A site that mixes charged and greasy side chains, mostly on loops, poses an awkward chemical problem: a binder has to cover the hydrophobic groups without stranding the charges away from water. Our target, an H-type lectin domain-containing protein from Rhodobacterales, presented such a site to an antibody Fv. All structures and binding outcomes here were computed, and none was measured.

Target sequence: MLRFTSNEIGVCQGELGLVADFDTQGPMWTDEGEREIRSLVKFSERFLMPPAVHLNPSMWDLDSSRNLRGNLRAENVTASGFDAVFQTWGDTRVARMRVAWMAIGVLPDEQDFTL

Starting design: VH: EVQLVQSGAEVKKPGSSVKVSCKASGGDFSTYKISWVRQAPGQGLEWMGVIIPNNGKTNYAQKFQGRVTITADESTSTAYMELSSLRSEDTAVYYCARPLRKYFPYEVFYWGQGTLVTVSS VL: NFMLTQPHSVSESPGKTVTISCTRSSGSILDHSVQWYQQRPGSAPTTVIYEYNDRASGVPDRFSGSIDSSSNSASLTISGLKTEDEADYYCQSSDRGLRVLVFGGGTKLTVL

The two are predicted to dock like this:
């Protein structure tokens, strides 16, 4: 449970093209078995401490003749960013995926400058 | 352009005190914590303490508690570190250091050029 | 308090890649930012990486920082090693609750 007391709350959000393997002929589109793609997201401003992060596919393009499966999560969430991580396995082929994300957390202010 | 310019090298006798200055330029002096870090010959970096110039509050590493006094003068944009009851093992290069941005927690980014303090008989 | 553990020394040939680890003894590495400094003999330290993986101005792209939360560590990676990279490297982190700033023991990088 995150509790906010007196500090300003910041919301930082964005989108990223996490999978573009159709265009690049990359492993998400061309290979089989366990596969992972990882991209670093940096927040536009630093939070005071690691924020809560939510992320979702906002567009996905998979080969419908195969099983449709994947695991999308945020890893290594710090006050300055996180890793967006997508994993798939088996016969799944992912052509494209755009991910929307939102981070909510406490912003630094003058009172955090005290000892 | 941020600069931290320290006072010159000093030679001191055991039992005396030394006061090293650190003049900062390129920013609002009172909004940045100033840390002091020392390095004995051939040794690593050792944090001594920090001051918040706008209110004078300090925090010292346990090892130096009772011997170190860190102060700041906003009118001259200068921080000072005084180390008392000097011993030969206090021979080191003393650095001041400042963070990159306001309100960042205990970090350092800009470094002074260092001040060699030699304690010998 | 906590400690930051680095290897004492590393060496590698020009053009190769080296990675220097920095392991935090207690508290999550994710909660407390990590900085990396380069110190050449006779010189003051200079910042190369701050906030885990942000390069300081003027630092070449071949310097990068990373996190491994499973081992509670951060790393500095230098690719395309040059002889000018030969230096001591220190990591640094803090703890706002404990009000301390801590340096790793330092790593001597030799470029053979």
């Amino acid at each position: 449970m995150l509790r906010f007391t007196s500090n300003e709350i910041g919301v930082c959000q964005g989108e990223l093209g996490l999978v573009a393997d159709f265009d690049t002929q990359g492993p998400m589109w061309t290979d089989e078995g366990e596969r992972e793609i990882r991209s670093l997201v940096k927040f536009s401003e630093r939070f005071l401490m690691p924020p809560a992060v939510h992320l979702n596919p906002s567009m996905w393009d998979l080969d419908s003749s195969r099983n449709l499966r994947g695991n999308l999560r945020a890893e290594n969430v710090t006050a300055s960013g996180f890793d967006a991580v997508f994993q798939t396995w088996g016969d799944t082929r992912v052509a494209r995926m755009r991910v929307a994300w939102m981070a909510i957390g406490v912003l630094p202010d003058e009172q955090d400058f005290t000892l | 352009e941020v600069q931290l310019v320290q006072s010159g090298a000093e030679v001191k006798k055991p039992g005396s005190s030394v006061k090293v200055s650190c003049k900062a330029s390129g920013g609002d002096f009172s909004t940045y914590k100033i840390s002091w870090v020392r390095q004995a010959p051939g040794q690593g970096l050792e944090w001594m303490g920090v001051i918040i110039p706008n209110n004078g509050k300090t925090n010292y590493a346990q090892k130096f508690q009772g011997r170190v006094t860190i102060t700041a003068d906003e009118s001259t944009s200068t921080a000072y570190m005084e180390l008392s009851s000097l011993r030969s093992e206090d021979t080191a290069v003393y650095y001041c250091a400042r963070p990159l941005r306001k309100y960042f927690p205990y970090e350092v980014f800009y470094w002074g050029q260092g001040t060699l303090v030699t304690v010998s008989s | 308090n906590f400690m930051l553990t680095q290897p004492h020394s590393v060496s590698e040939s020009p053009g190769k890649t080296v990675t220097i680890s920095c392991t935090r003894s207690s508290g999550s590495i994710l909660d407390h930012s990590v900085q990396w400094y380069q110190q050449r003999p006779g010189s003051a330290p200079t910042t190369v990486i701050y906030e885990y993986n942000d390069r300081a101005s003027g630092v070449p792209d071949r310097f990068s920082g990373s996190i491994d939360s499973s081992s509670n560590s951060a790393s500095l990676t230098i690719s395309g090693l040059k002889t000018e990279d030969e230096a001591d490297y220190y990591c640094q982190s803090s703890d706002r609750g404990l009000r301390v700033l801590v340096f790793g023991g330092g790593t001597k990088l030799t470029v053979l």

The prefixes H: and L: mark the binder's heavy and light chains, each numbered sequentially, and unprefixed residues belong to the target. At the start, the heavy chain lay against R46 and the target's C-terminal tail (E110 and F113 to L115). The light chain met K42, R46, N76, T78 and L115. Each variant was compared with the working design, the best one up to that point.

## Variant 1

Introducing H:F104D + L:L30Y was predicted to lower binding sharply. H:F104 in CDR-H3 had rested against R46, and L:L30 in CDR-L1 against N76 and T78. An aspartate might in principle pair with R46, but the variant could not be placed reliably on the target, so neither swap could be singled out. We kept the starting design.

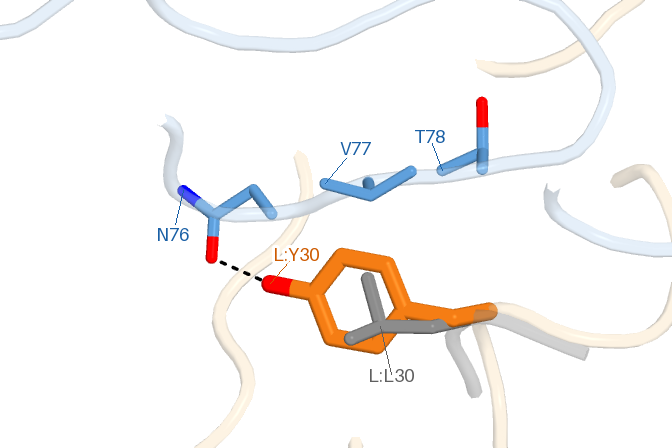
The L:L30Y swap beside N76, V77 and T78, with the old side chain gray, the new one orange and target residues blue. In every panel, a dashed line is a polar contact in that particular model; some don't hold up in repeat predictions, and the text doesn't count them.

## Variant 2

Our model estimated that L:N53Q + L:D54I greatly diminished binding. Both CDR-L2 residues had engaged K42, L:N53 by a hydrogen bond and L:D54 by a salt bridge. No dependable complex emerged, but lengthening the amide and removing the carboxylate plausibly left that lysine poorly partnered. Both swaps were dropped.

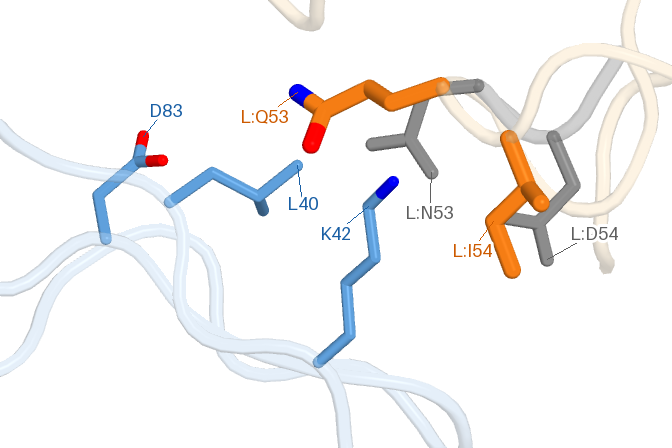
L:N53Q + L:D54I with target residues L40, K42 and D83.

## Variant 3

Variant H:T31N + H:Y103N showed a predicted gain in affinity and became the working design. In CDR-H1, H:T31 had only grazed F113, whereas asparagine settled against it. In CDR-H3, position 103 traded ring contacts with E110 and F113 for a hydrogen bond to the D109 backbone.

Nearby, H:K33 left F113 and bonded to the D112 backbone, H:N54 met F113, and H:N55 bonded to the F113 backbone. Better polar pairing with the tail may have helped, though neither swap could be credited alone.

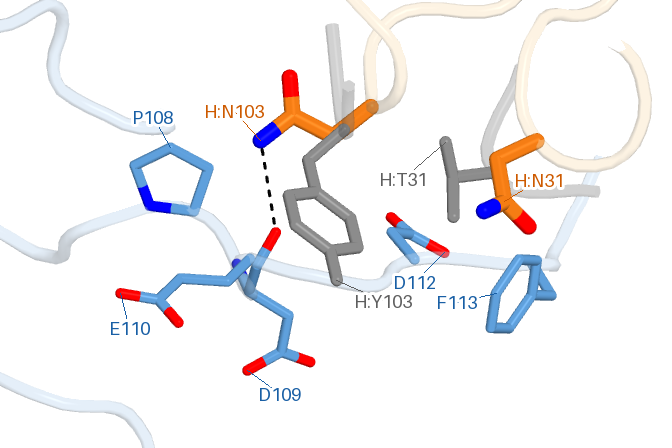
H:T31N + H:Y103N with P108, D109, E110, D112 and F113.

## Variant 4

Predicted affinity for H:E107M + L:R96Y went down, and the pair was set aside. H:E107 in CDR-H3 had formed a salt bridge with R46, while methionine found no lasting contact. L:R96 in CDR-L3 gave up a salt bridge to D112 and hydrogen bonds to T114, its replacement lying against M49 and L115 instead. H:N31, H:K33 and H:N54 also lost tail contacts. Either broken charge pair could have contributed.

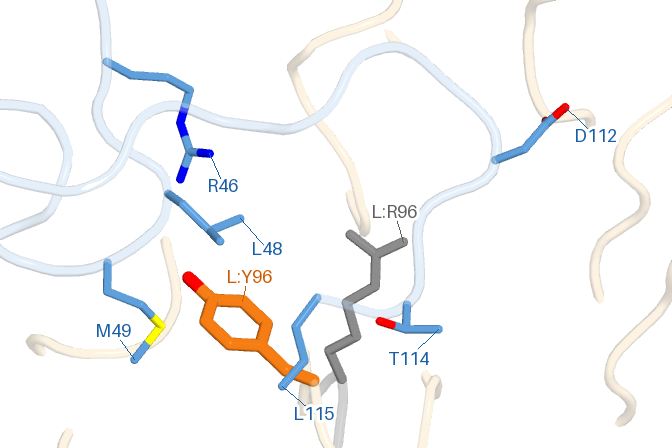
L:R96Y with M49, D112, T114 and L115.

## Variant 5

Carrying L:Y52R, the binder formed a far weaker modelled interaction than the working design, so the tyrosine stayed. This CDR-L2 ring had leaned on T78. Arginine reached L40, hydrogen-bonded to the N76 and G81 backbones and formed a salt bridge with D83. L:N53 and L:R99 gained hydrogen bonds too, while L:R96 lost its D112 salt bridge and a bond to T114.

The added contacts did not account for the outcome. Perhaps they could not repay the loss of the ring and the cost of stripping water from an arginine.

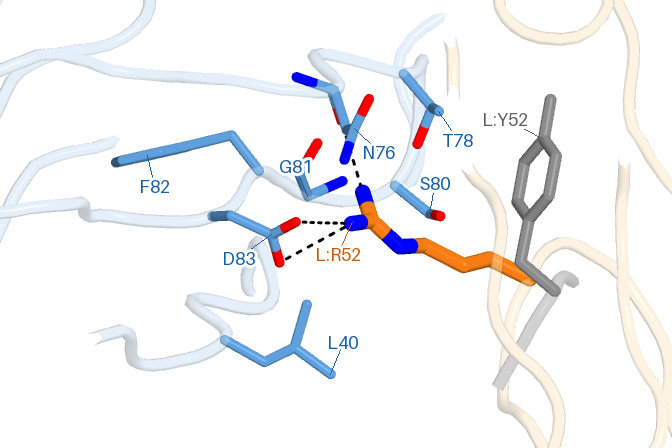
L:Y52R with L40, N76, T78, G81 and D83.

## Variant 6

Introducing H:F104K + L:L30I lowered predicted binding steeply, and neither swap was kept. H:F104 had lain against R46 and P108, and L:L30 against N76 and T78. The variant had no trustworthy placement. Lysine may have repelled R46, but aspartate had also accompanied a large loss, so removal of the ring, or of the light-chain leucine, fitted both results more simply.

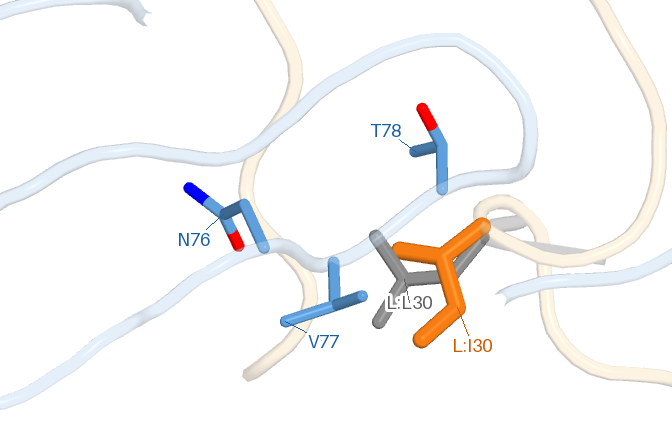
L:L30I laid onto the earlier design's pose, beside N76, V77 and T78.

## Variant 7

Our model estimated that L:R96Q left binding about the same, and the working design kept its arginine. Glutamine only brushed L115, giving up the D112 salt bridge and the hydrogen bonds to T114, and H:N55 lost its bond to the F113 backbone. Those contacts evidently brought little net benefit. By inference, the loss in variant 4 owed more to H:E107M or to the incoming tyrosine than to removing L:R96.

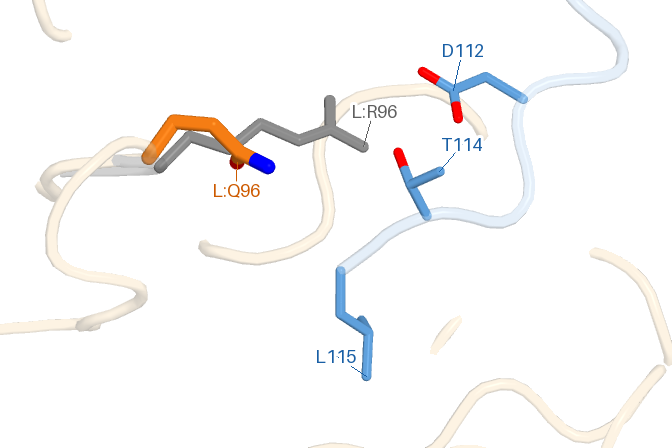
L:R96Q with D112, T114 and L115.

## Variant 8

Variant L:E51Y + L:N53D showed a large loss in computed affinity and was discarded. L:E51 in CDR-L2 had touched S80 and formed a salt bridge with R46, while L:N53 had touched L40 and hydrogen-bonded to K42. The new complex was too uncertain to read. Aspartate could in principle suit K42, but replacing a charge partner of R46 with a bulky neutral ring may have outweighed any benefit.

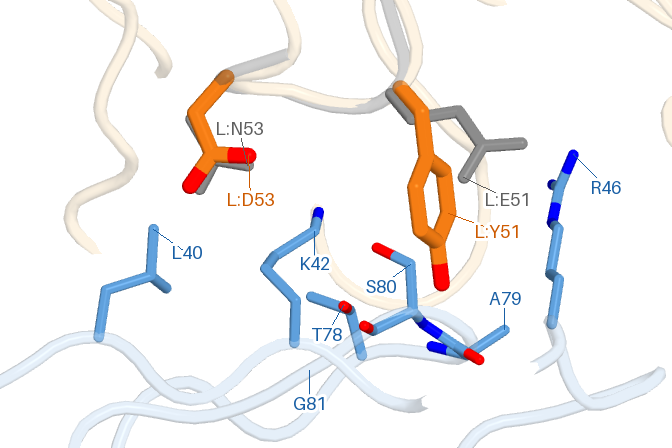
L:E51Y + L:N53D laid onto the earlier design's pose, with L40, K42, R46 and S80.

## Variant 9

Predicted affinity for H:I52N + H:P105Y fell a long way, leaving the working design in place. H:I52 in CDR-H2 had spanned F113, T114 and L115, whereas asparagine offered only a hydrogen bond to the T114 backbone. In CDR-H3, tyrosine kept the proline's contact with L115 and added F113, but H:N31, H:K33 and H:N54 lost tail contacts. Reduced hydrophobic cover and the loss of proline's rigidity were both possible causes.

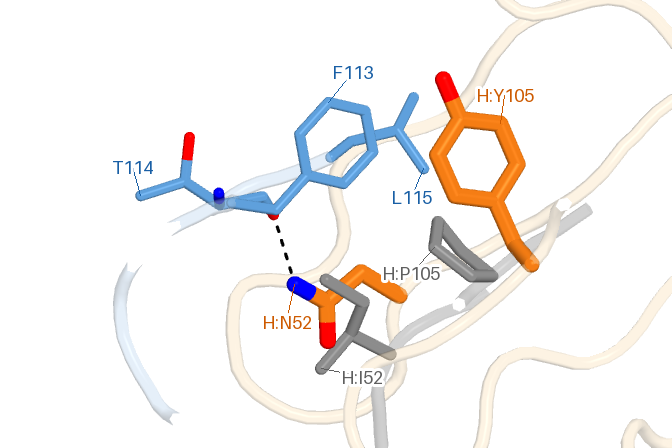
H:I52N + H:P105Y with F113, T114 and L115.

## Variant 10

Carrying H:R101N, the binder formed a stronger predicted interaction, and this became the working design. H:R101 in CDR-H3 had pressed against R46, putting like charges close together. Asparagine made no persistent target contact. L:R99 gained a hydrogen bond to the L115 backbone, while H:N31 lost F113 and L:R96 lost its bonds to T114. The gain belonged to this swap alone, most likely through relief of charge repulsion.

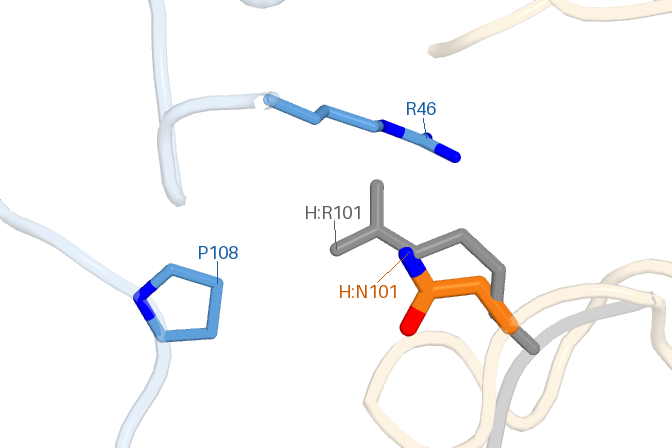
H:R101N with R46 and P108.

## Variant 11

Introducing H:K33A + H:N103Y was predicted to raise binding, and both swaps were carried forward. H:K33 had by then only skimmed L115, and alanine was similarly marginal at F113. H:N103 had rested on P108, whereas tyrosine covered P108, D109, D112 and F113 and hydrogen-bonded to E110. H:K102 gained a salt bridge with E110, H:N31 regained F113 and L:E51 added a backbone hydrogen bond with K42, although H:F104 lost P108.

Both removing and restoring this tyrosine had now accompanied gains. Its value may have depended on its neighbours, or the partner swaps may have driven the improvements.

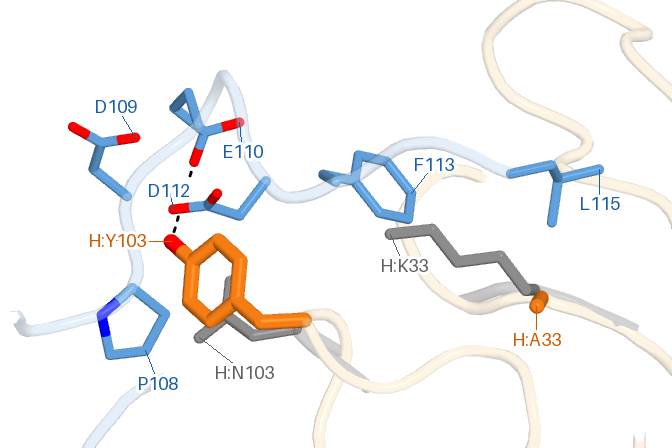
H:K33A + H:N103Y with P108, D109, E110, D112, F113 and L115.

## Variant 12

Our model estimated that L:L30Q did not appreciably change binding, so leucine was retained. Its packing against N76 and T78 gave way to a hydrogen bond with the V77 backbone. L:S69 gained a backbone bond with N76, and L:E51 lost its own with K42. This tolerance pointed toward H:F104 as the source of the losses in variants 1 and 6, without clearing tyrosine or isoleucine at L:30.

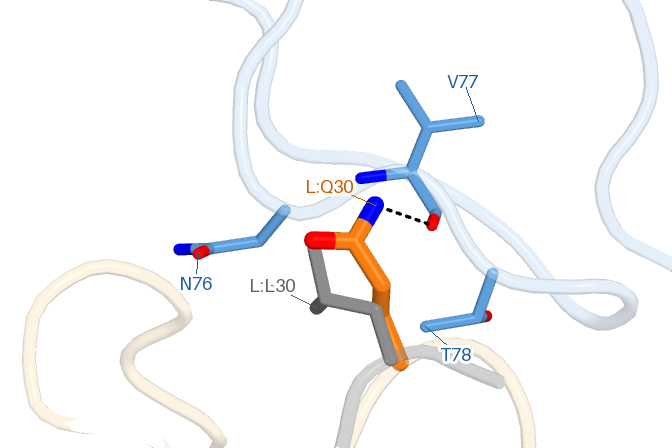
L:L30Q with N76, V77 and T78.

## Variant 13

Variant H:E107Y + L:N53Y showed a large predicted loss in affinity and was not adopted. The H:E107 salt bridge to R46 vanished, with no stable contact in its place. L:Y53 still touched L40 and K42, and added hydrogen bonds to T78 and the S80 and G81 backbones, but lacked the asparagine's bond to K42. L:E51 also lost its K42 bond and framework L:I67 left N76, while H:F104 regained P108. The new contacts apparently could not make up for poorer pairing of R46 and K42.

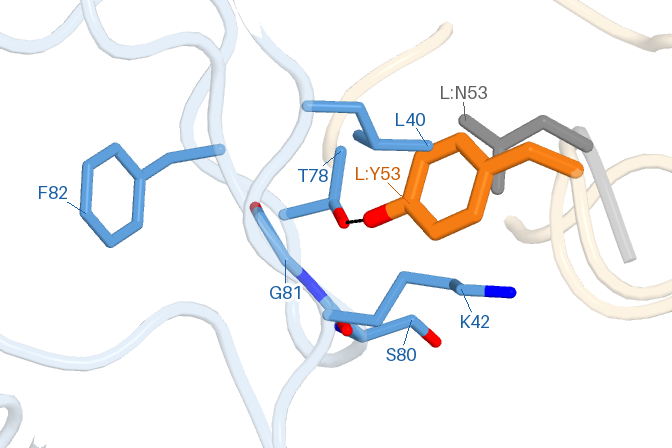
L:N53Y with L40, K42, T78, S80 and G81.

## Variant 14

Predicted affinity for H:A33M + H:P105Y went down, and the working design stood. Methionine lost the alanine's faint contact with F113 and found no steady substitute. Where proline had touched L115, tyrosine lay along D112 to L115 and hydrogen-bonded to the tail's backbone. However, H:I52 lost F113 and T114, and H:N31 lost F113. As in variant 9, the large ring may have drawn the tail from its other partners, though it was never tested alone.

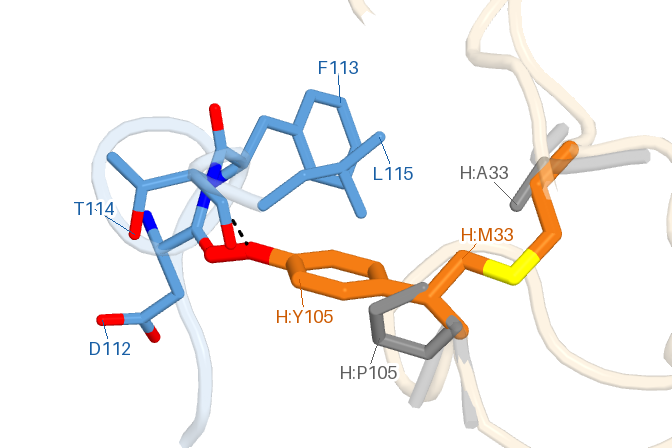
H:A33M + H:P105Y with D112, F113, T114 and L115.

## Variant 15

Carrying H:F104Y + H:Y106F, the binder formed a weaker modelled interaction, and the swaps were dropped. Together they moved a hydroxyl between CDR-H3 rings. H:Y104 stayed on R46 and bonded to the F47 backbone but lost the phenylalanine's contact with L48. H:F106 touched L115 as tyrosine had, and H:Y103 lost D112. The added hydroxyl may have shifted the loop, but these modest changes did not clearly explain the loss.

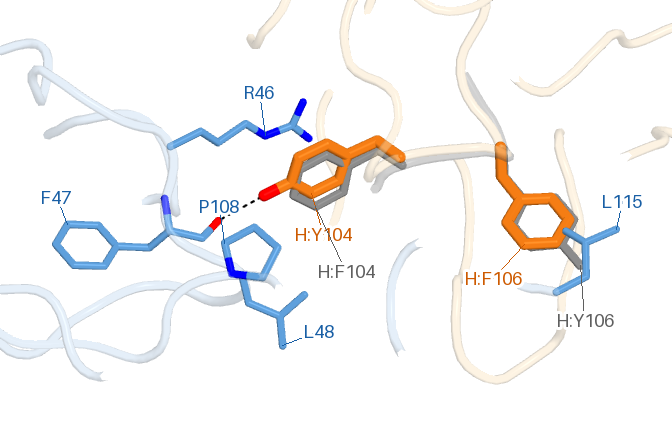
H:F104Y + H:Y106F with R46, F47, L48, P108 and L115.

## The resulting design

Variant 11 was the best of the series, with predicted binding far better than that of the start. It differed by H:T31N + H:K33A + H:R101N, since H:103 had returned to tyrosine.

Final design: VH: EVQLVQSGAEVKKPGSSVKVSCKASGGDFSNYAISWVRQAPGQGLEWMGVIIPNNGKTNYAQKFQGRVTITADESTSTAYMELSSLRSEDTAVYYCARPLNKYFPYEVFYWGQGTLVTVSS VL: NFMLTQPHSVSESPGKTVTISCTRSSGSILDHSVQWYQQRPGSAPTTVIYEYNDRASGVPDRFSGSIDSSSNSASLTISGLKTEDEADYYCQSSDRGLRVLVFGGGTKLTVL

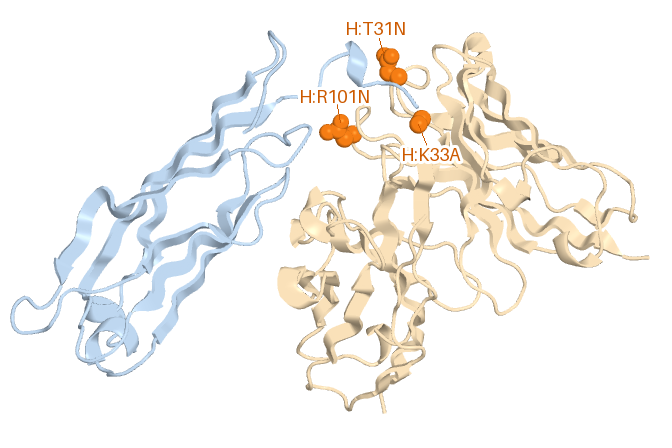
The whole final complex, with the target pale blue, the binder pale orange and side chains that differ from the start as orange spheres.

## What the target wanted

The predictions favored acidic and polar partners for the target's basic residues: H:E107 and L:E51 for R46, and L:N53 and L:D54 for K42. They also favored phenylalanine at H:104, against R46 and L48. Every variant that disturbed these positions fared worse, although each carried a second swap. Single swaps gave firmer support for neutral asparagine over arginine at H:101, and for tyrosine over arginine at L:52, beside T78.

At the tail, the favored arrangement gave F113 and L115 hydrophobic cover from H:I52, H:P105 and H:Y106, with H:N31 alongside and a small residue at H:33. H:Y103 lay along the tail and joined H:K102 in engaging E110. L:30 and L:96 each accepted glutamine with little predicted change.

The predictions argued against placing positive charge next to R46, removing the partners of R46 or K42, and adding bulky side chains that gained contacts at the expense of existing ones.